Interviewer: What surface does this binder cover on its target, the bacterial small ribosomal subunit protein uS4?

The target sequence is: MNPKNKIPRFKLQRRLMVELPGLGKAGALDRKPYPPGQHGQRRIKYSEHRLQLEEKQKIRIHYGLREEQLIRLVKKAKKSDSRWCHALINSLEKRLDNIIFRGGFAQSIASANQLISHGKILINGKKVTIRSYTVKQRDLVSLKASALQNQAYLFAKHSPRLPLPDWLTKTESDTEATLRINAEPAFDAVPFALDESLVTSYYSKT

The starting 76-residue minibinder is: QDYTPDELDLLQNLIVLSGMFVRQPNPKVSPELRGDLREFAEFIKAFVASGQAPKVKDITAEEQEQLAEMIERLLQ

Modelled complex:
Amino acid sequence: MNPKNKIPRFKLQRRLMVELPGLGKAGALDRKPYPPGQHGQRRIKYSEHRLQLEEKQKIRIHYGLREEQLIRLVKKAKKSDSRWCHALINSLEKRLDNIIFRGGFAQSIASANQLISHGKILINGKKVTIRSYTVKQRDLVSLKASALQNQAYLFAKHSPRLPLPDWLTKTESDTEATLRINAEPAFDAVPFALDESLVTSYYSKT
Amino acid sequence: QDYTPDELDLLQNLIVLSGMFVRQPNPKVSPELRGDLREFAEFIKAFVASGQAPKVKDITAEEQEQLAEMIERLLQ
């Protein structure tokens, strides 16, 4: 295999300064709107479809989804509500990997998934290793006692990536770390700029 | 050159992320990111020149070339 044809992978993704906080970039704590091009900017005209693609990719890349997974969630959301993009965001924000990230137990959704897959997360006292588990308001999400010394957790605790959202309640001490949903996350819960109409248009024929 | 579906998916993601990055008002390019972006722009140019641009779903060859040019201009 020719090494020069190898696609750069993890370094480039992590180093791109984009307002997608799930990627673990420090600049992603900035909640300002998604910046447009400027400087009399390269005068590049993107088609409407390209703009729709980019907006949809914000969701996919932030939450760490494959396209097939996102399509399934879109189809499910369309069955439940005519304003399905809000239902989509609500379901994505309630994923266990996202809850661990938004609650400050991990600095990225990828780091949150490592905690989950290694059995460090309990739901109502039972281990859950599925990152896509939908957390409900009656669920108590907790960090396993032995994981209170986990280095990824301690780093996130002392250098929080995002402020705790108002729809999450956290209890944190030397002996416990727990999260509970106290309200349904709204469309504006996403911690990045997102244009609903572009996303809706991209999936209009799904 | 054969790319897997996962590799082509990663490439689409990187094209989108890089495009969003270079369009920022004041992109901060660390020394490490500069090297990675240069390598990526070179990869895109070779990928398009070899006729492989259609393998990337929903992004035209012209758009791929434009991204490489935008990256190079940023790195000047």

Designer: It covers a mostly helical surface, where target L12, L16 and I61 offer hydrophobic side chains and R15, R50, R60 and R66 offer positive charge. The structures, and every verdict on whether binding rises, falls or holds, are computed rather than measured.

Interviewer: Does Q1M make it a worse binder?

Designer: No, predicted binding is about the same. The binder's terminal glutamine grazes target N5, while methionine rests against target K4, with no evident benefit. The starting design stays.

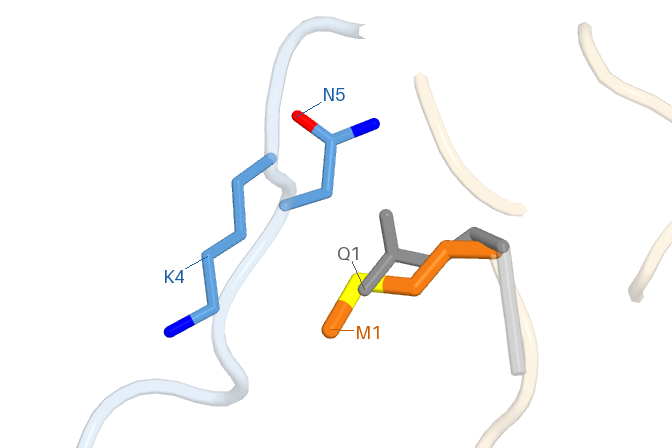
Q1M near target K4 and N5, with the old side chain gray, the new one orange and target residues blue. In every panel, a dashed line is a polar contact in that particular model; the text goes by what most predictions agree on, which may be fewer bonds.

Interviewer: Which way does binding move with Q24N?

Designer: Sharply downward in the prediction. Binder Q24 sits in a loop without a steady target contact, yet the shorter asparagine leaves no reliable bound arrangement. The contacts don't explain this.

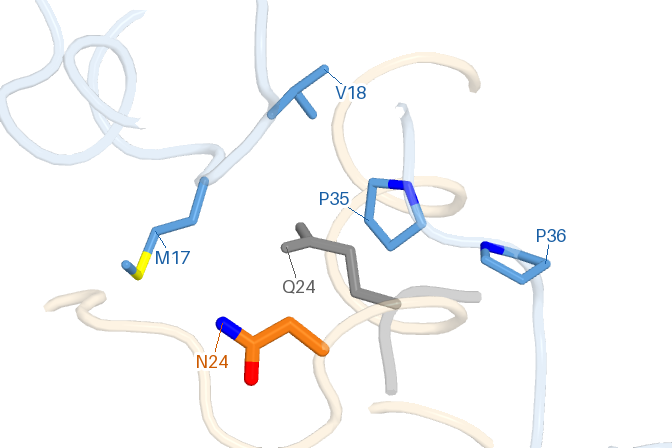
Q24N laid onto the earlier design's pose, with target M17, V18, P35 and P36.

Interviewer: Does E39D damage the interface?

Designer: No, binding is expected to hold. The glutamate in binder helix 2 only brushes target P8, and aspartate has no lasting contact, so there seems little to lose. The change isn't kept.

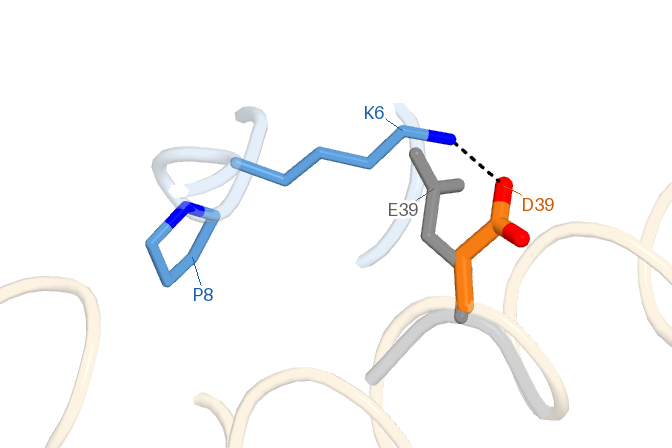
E39D with target K6 and P8.

Interviewer: Is the Q12M mutant a weaker binder than the start?

Designer: No, it is predicted to bind better, and becomes the best design so far. The glutamine in helix 1 hydrogen-bonds to target Q57, whereas methionine lightly touches target L53 and Q57. Elsewhere, binder V16 gains packing with target I61, binder L17 with target M17, and binder R23 hydrogen-bonds to target Y34. The flexible, nonpolar side chain may let the whole helix settle better.

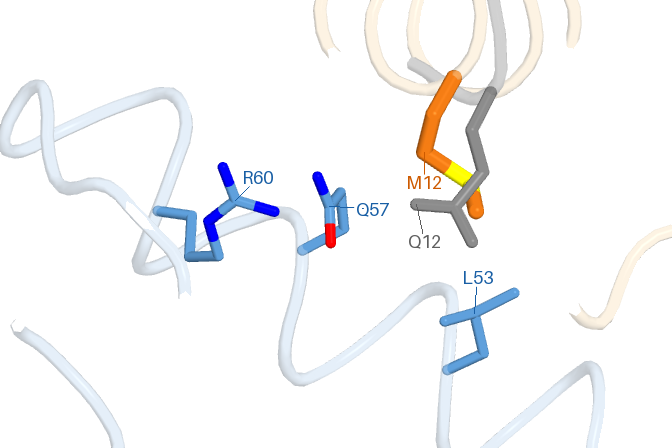
Q12M with target L53, Q57 and R60.

Interviewer: With M12 carried forward, where does R23W take binding?

Designer: Neither up nor down, as modelled. The arginine in helix 1 hydrogen-bonds to target Y34 and Y46 and pairs with target E54, but lies near the like-charged target R50. Tryptophan keeps only the packing against both tyrosines. Relief from repulsion may offset the lost polar bonds. R23 stays.

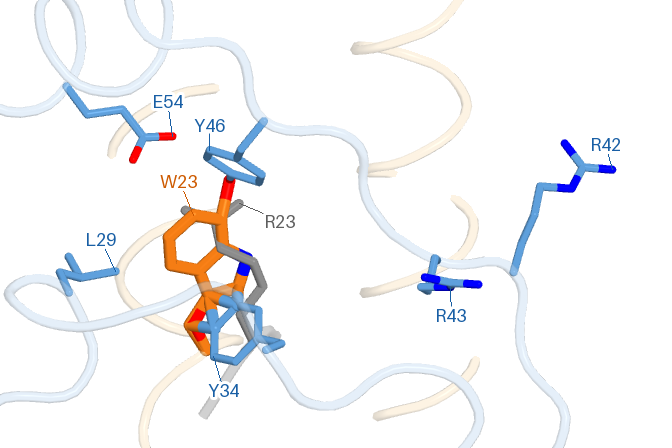
R23W with target residues including Y34, Y46 and E54.

Interviewer: Does M12E harm the interface?

Designer: Yes, predicted binding suffers badly. Glutamate trades methionine's light contacts for a salt bridge to target R60, but binder R23, F43 and E63 lose interactions with target Y34, P8 and Y46, respectively. A charge here may shift the binder, costing more than the bridge returns.

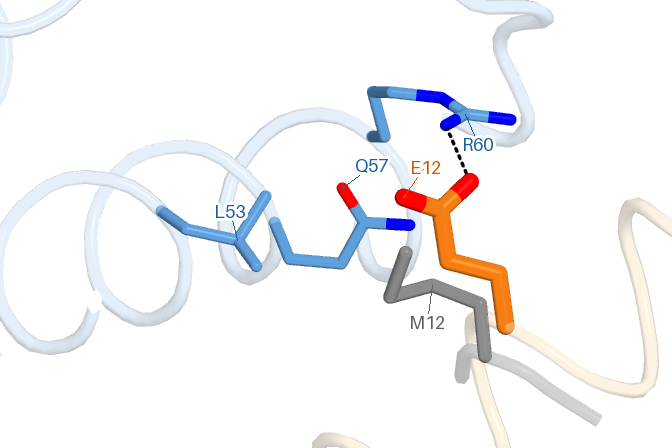
M12E with target L53, Q57 and R60.

Interviewer: Does the D36W mutant bind less well than the best design so far?

Designer: Yes, it is predicted to bind far worse. The aspartate in helix 2 lies against target L12 and forms a salt bridge with target R15. With tryptophan, the binder cannot be placed confidently. Lost charge, added bulk or both could be responsible.

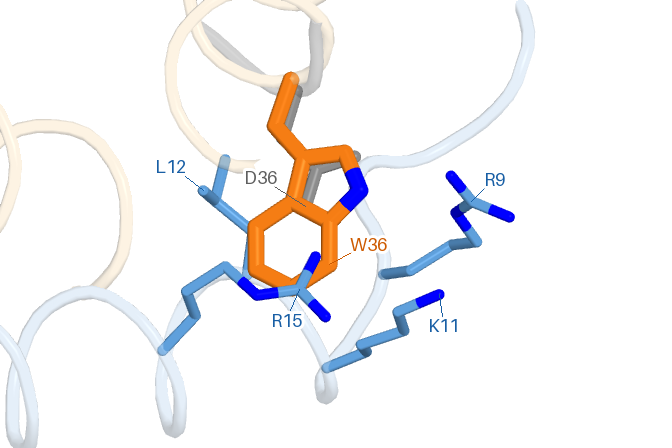
D36W laid onto the earlier design's pose, with target R9, K11, L12 and R15.

Interviewer: What is the direction for E7D?

Designer: No shift in binding is predicted. Both acidic side chains in helix 1 lean on target I7, so the shorter one appears adequate. E7 remains.

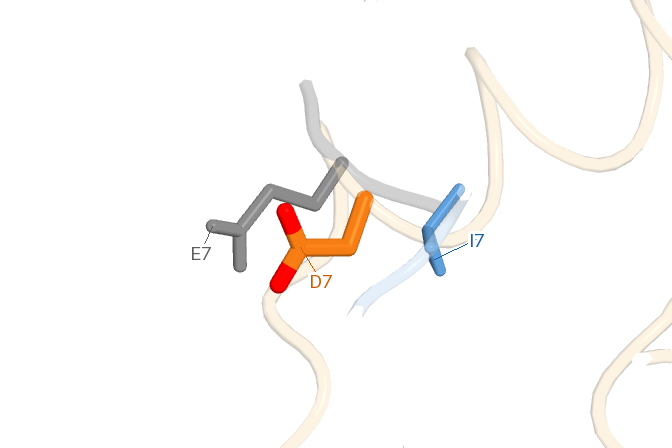
E7D with target I7.

Interviewer: Is L14N damaging?

Designer: Yes, computed binding drops steeply. This leucine in helix 1 nestles against target P8, L12 and Q13, and asparagine yields no dependable complex. A small polar amide probably cannot replace leucine on that largely hydrophobic patch.

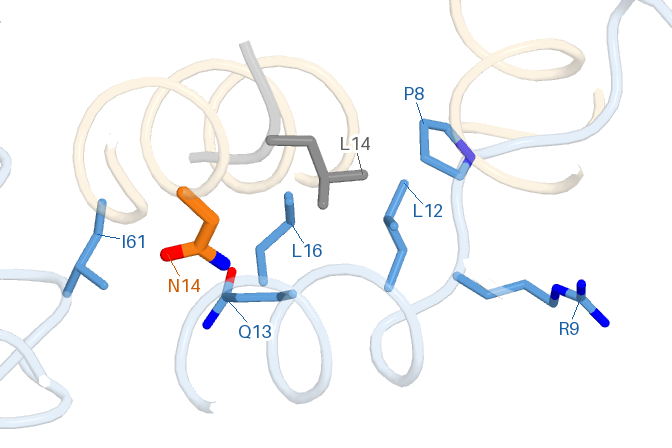
L14N laid onto the earlier design's pose, with target residues including P8, L12 and Q13.

Interviewer: Is the binder worse off with I59L?

Designer: Yes, its predicted binding is far worse. The loop isoleucine packs against target R50, while the leucine mutant's placement is uncertain. The two are the same size, so the position of the branch may matter for packing or loop shape.

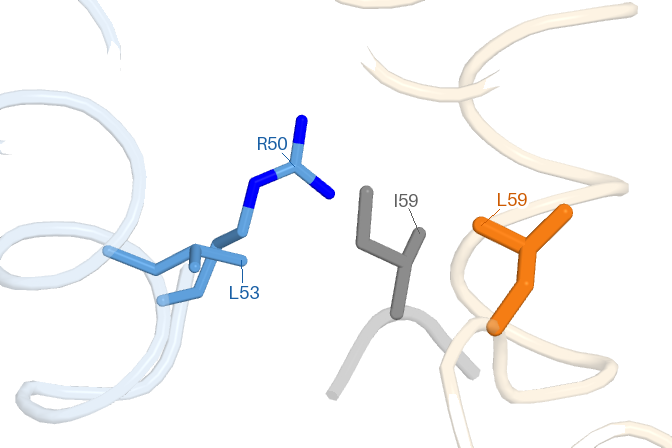
I59L laid onto the earlier design's pose, with target R50 and L53.

Interviewer: How does binding shift with E63L?

Designer: Far downward, by prediction. The glutamate in helix 3 contacts target Y46 and forms a salt bridge with target R50. Leucine cannot pair with that charge, which may be why no convincing bound structure emerges.

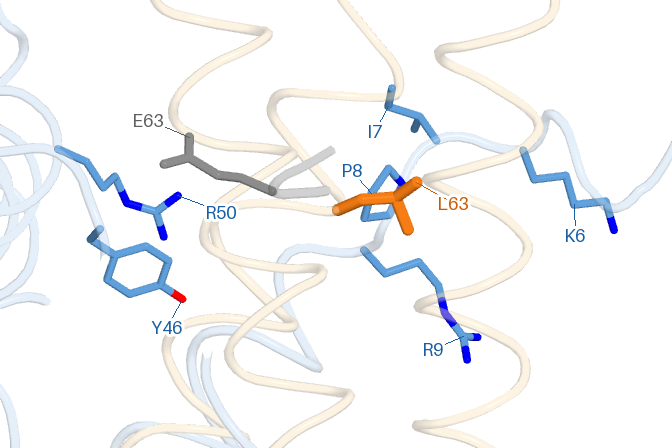
E63L laid onto the earlier design's pose, with target residues including Y46 and R50.

Interviewer: Does D9Q hurt the interface?

Designer: Yes, binding is expected to suffer greatly. The aspartate in helix 1 forms a salt bridge with target R60. Glutamine touches target R60 and R66 but is neutral, and other contacts disappear, including binder L33 against target L16. Touching these arginines seems a poor substitute for matching their charge.

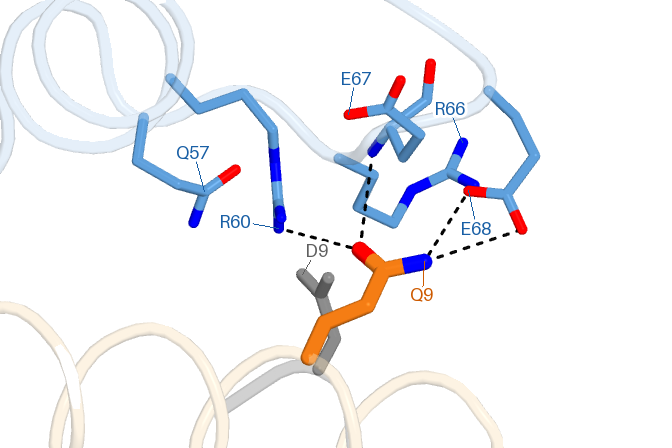
D9Q with target residues including Q57, R60 and R66.

Interviewer: Does the D58W mutant fall behind the best design so far?

Designer: No, it binds better in the prediction, and W58 joins M12. The loop aspartate contacts target H49, whereas tryptophan spreads across target R50, L53 and E54. Its broad ring plausibly covers the leucine and the carbon stems of the charged residues. Binder M12 also settles against target Q57, although binder R23 loses its hydrogen bond to target Y34.

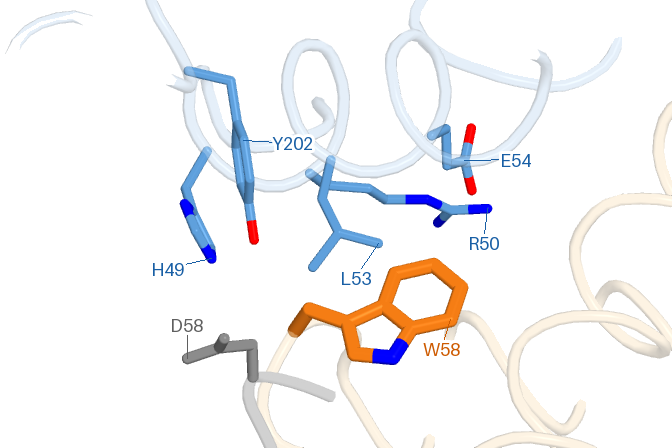
D58W with target residues including H49, R50, L53 and E54.

Interviewer: On that background, which way does L33Y go?

Designer: Predicted binding goes down heavily. The leucine in helix 2 meets target L16, and tyrosine leaves the binding arrangement unresolved. Its larger, polar-tipped ring may not fit this leucine-to-leucine contact.

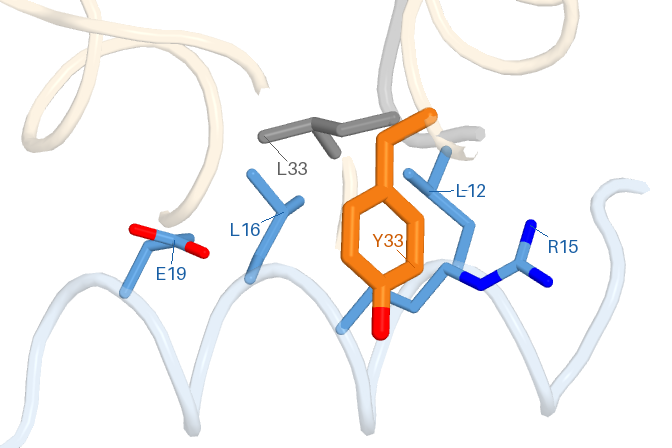
L33Y laid onto the earlier design's pose, with target L12, R15, L16 and E19.

Interviewer: Does E7I impair the interface?

Designer: Yes, modelled binding suffers severely. Isoleucine touches target I7 just as glutamate does, so the local contact doesn't explain it. Farther away, binder W58 slips from target R50 and E54 toward H49, and binder E32 loses a backbone hydrogen bond to target R15. Since aspartate is tolerated, negative charge or polarity may matter here.

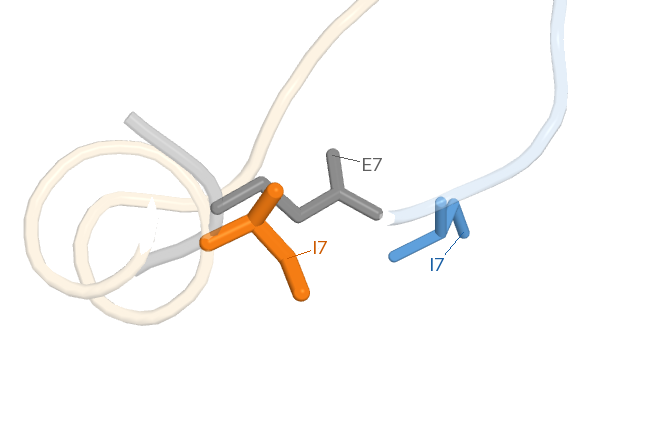
Binder change E7I with the target's I7.

Interviewer: Is the I59G mutant a poorer binder?

Designer: Yes, it is predicted to bind worse. Glycine scarcely reaches target R50, where isoleucine packs. Neighboring binder W58 gains a hydrogen bond to target E54 but leaves target L53. Together with I59L, this suggests isoleucine's particular shape supports the loop.

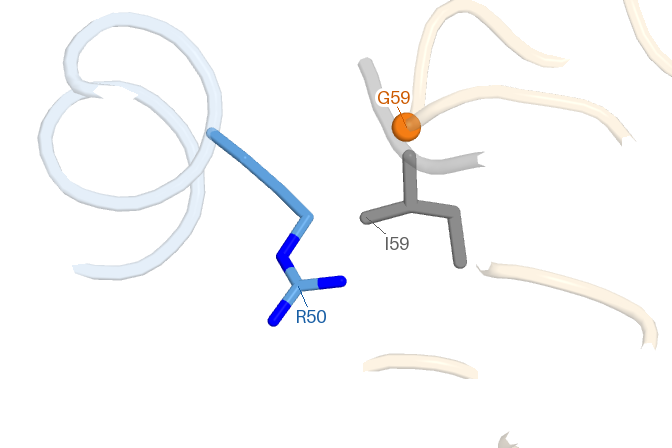
I59G with target R50.

Interviewer: In what direction does M20F move binding?

Designer: Upward, according to the prediction, so F20 is kept. The methionine in helix 1 contacts target L23 and K58, and phenylalanine retains only K58. A rigid ring may suit that lysine's carbon chain, but the contacts alone don't account for the gain.

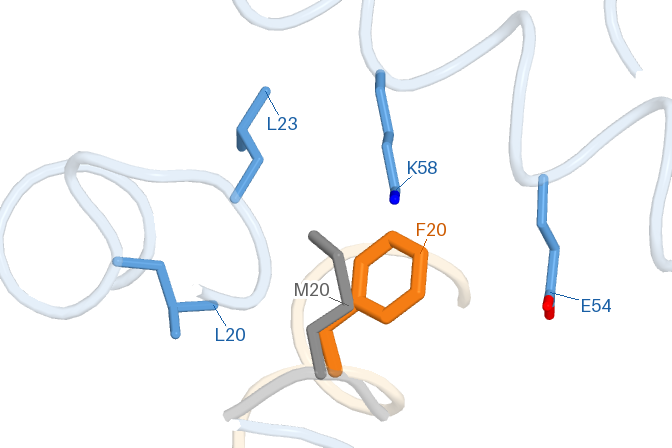
M20F with target L20, L23, E54 and K58.

Interviewer: Does M70D weaken the interface?

Designer: Yes, binding is expected to suffer. The methionine in helix 3 has no consistent target partner, and aspartate gains a salt bridge to target R43. Binder F20 and L33 add contacts too, but binder M12 loses its packing against target Q57, and binder W58 against target R50 and E54. The bridge may draw the binder away from more useful packing.

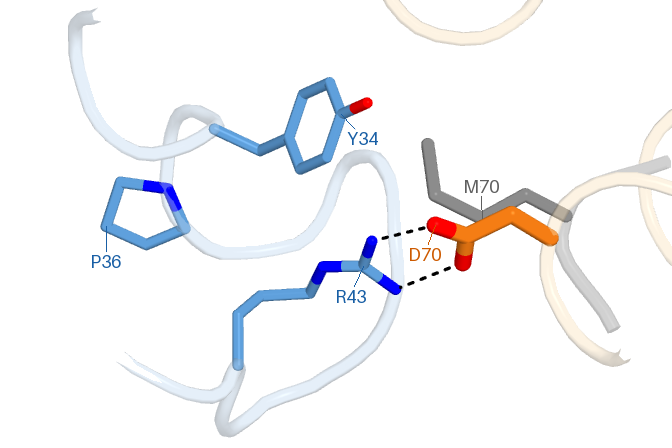
M70D with target Y34, P36 and R43.

Interviewer: Which design is best overall?

Designer: Q12M/M20F/D58W, which has a confidently modelled interface and is predicted to bind far better than the start.

Its sequence is: QDYTPDELDLLMNLIVLSGFFVRQPNPKVSPELRGDLREFAEFIKAFVASGQAPKVKWITAEEQEQLAEMIERLLQ

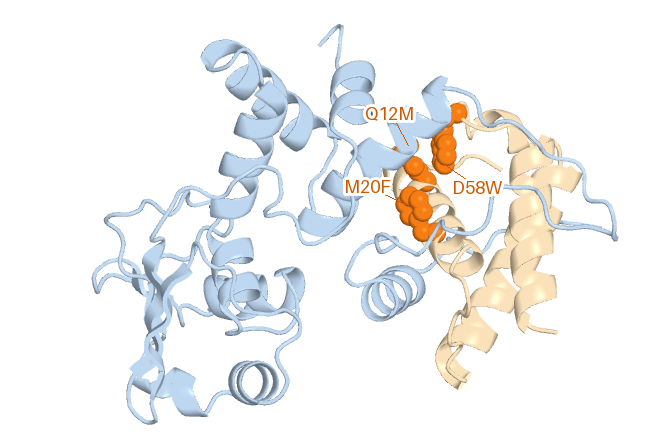
The final complex, with the target pale blue, the binder pale orange and the Q12M/M20F/D58W side chains as orange spheres.

Interviewer: What does this target want from a binder?

Designer: The predictions favor fitted hydrophobic packing supported by acidic side chains. On the binder, that means leucines at 14 and 33 against the patch around target L12 and L16, methionine at 12, phenylalanine at 20, and tryptophan at 58 beside isoleucine at 59, over target R50. They favor keeping binder D9, D36 and E63 opposite target R60, R15 and R50, respectively, along with an acid at 7 and glutamine at 24.

They disfavor replacing those acids with neutral residues, making 14 polar, putting a bulky ring at 33 or reshaping 59. They also disfavor extra acids at 12 and 70, where a new salt bridge comes with lost contacts elsewhere.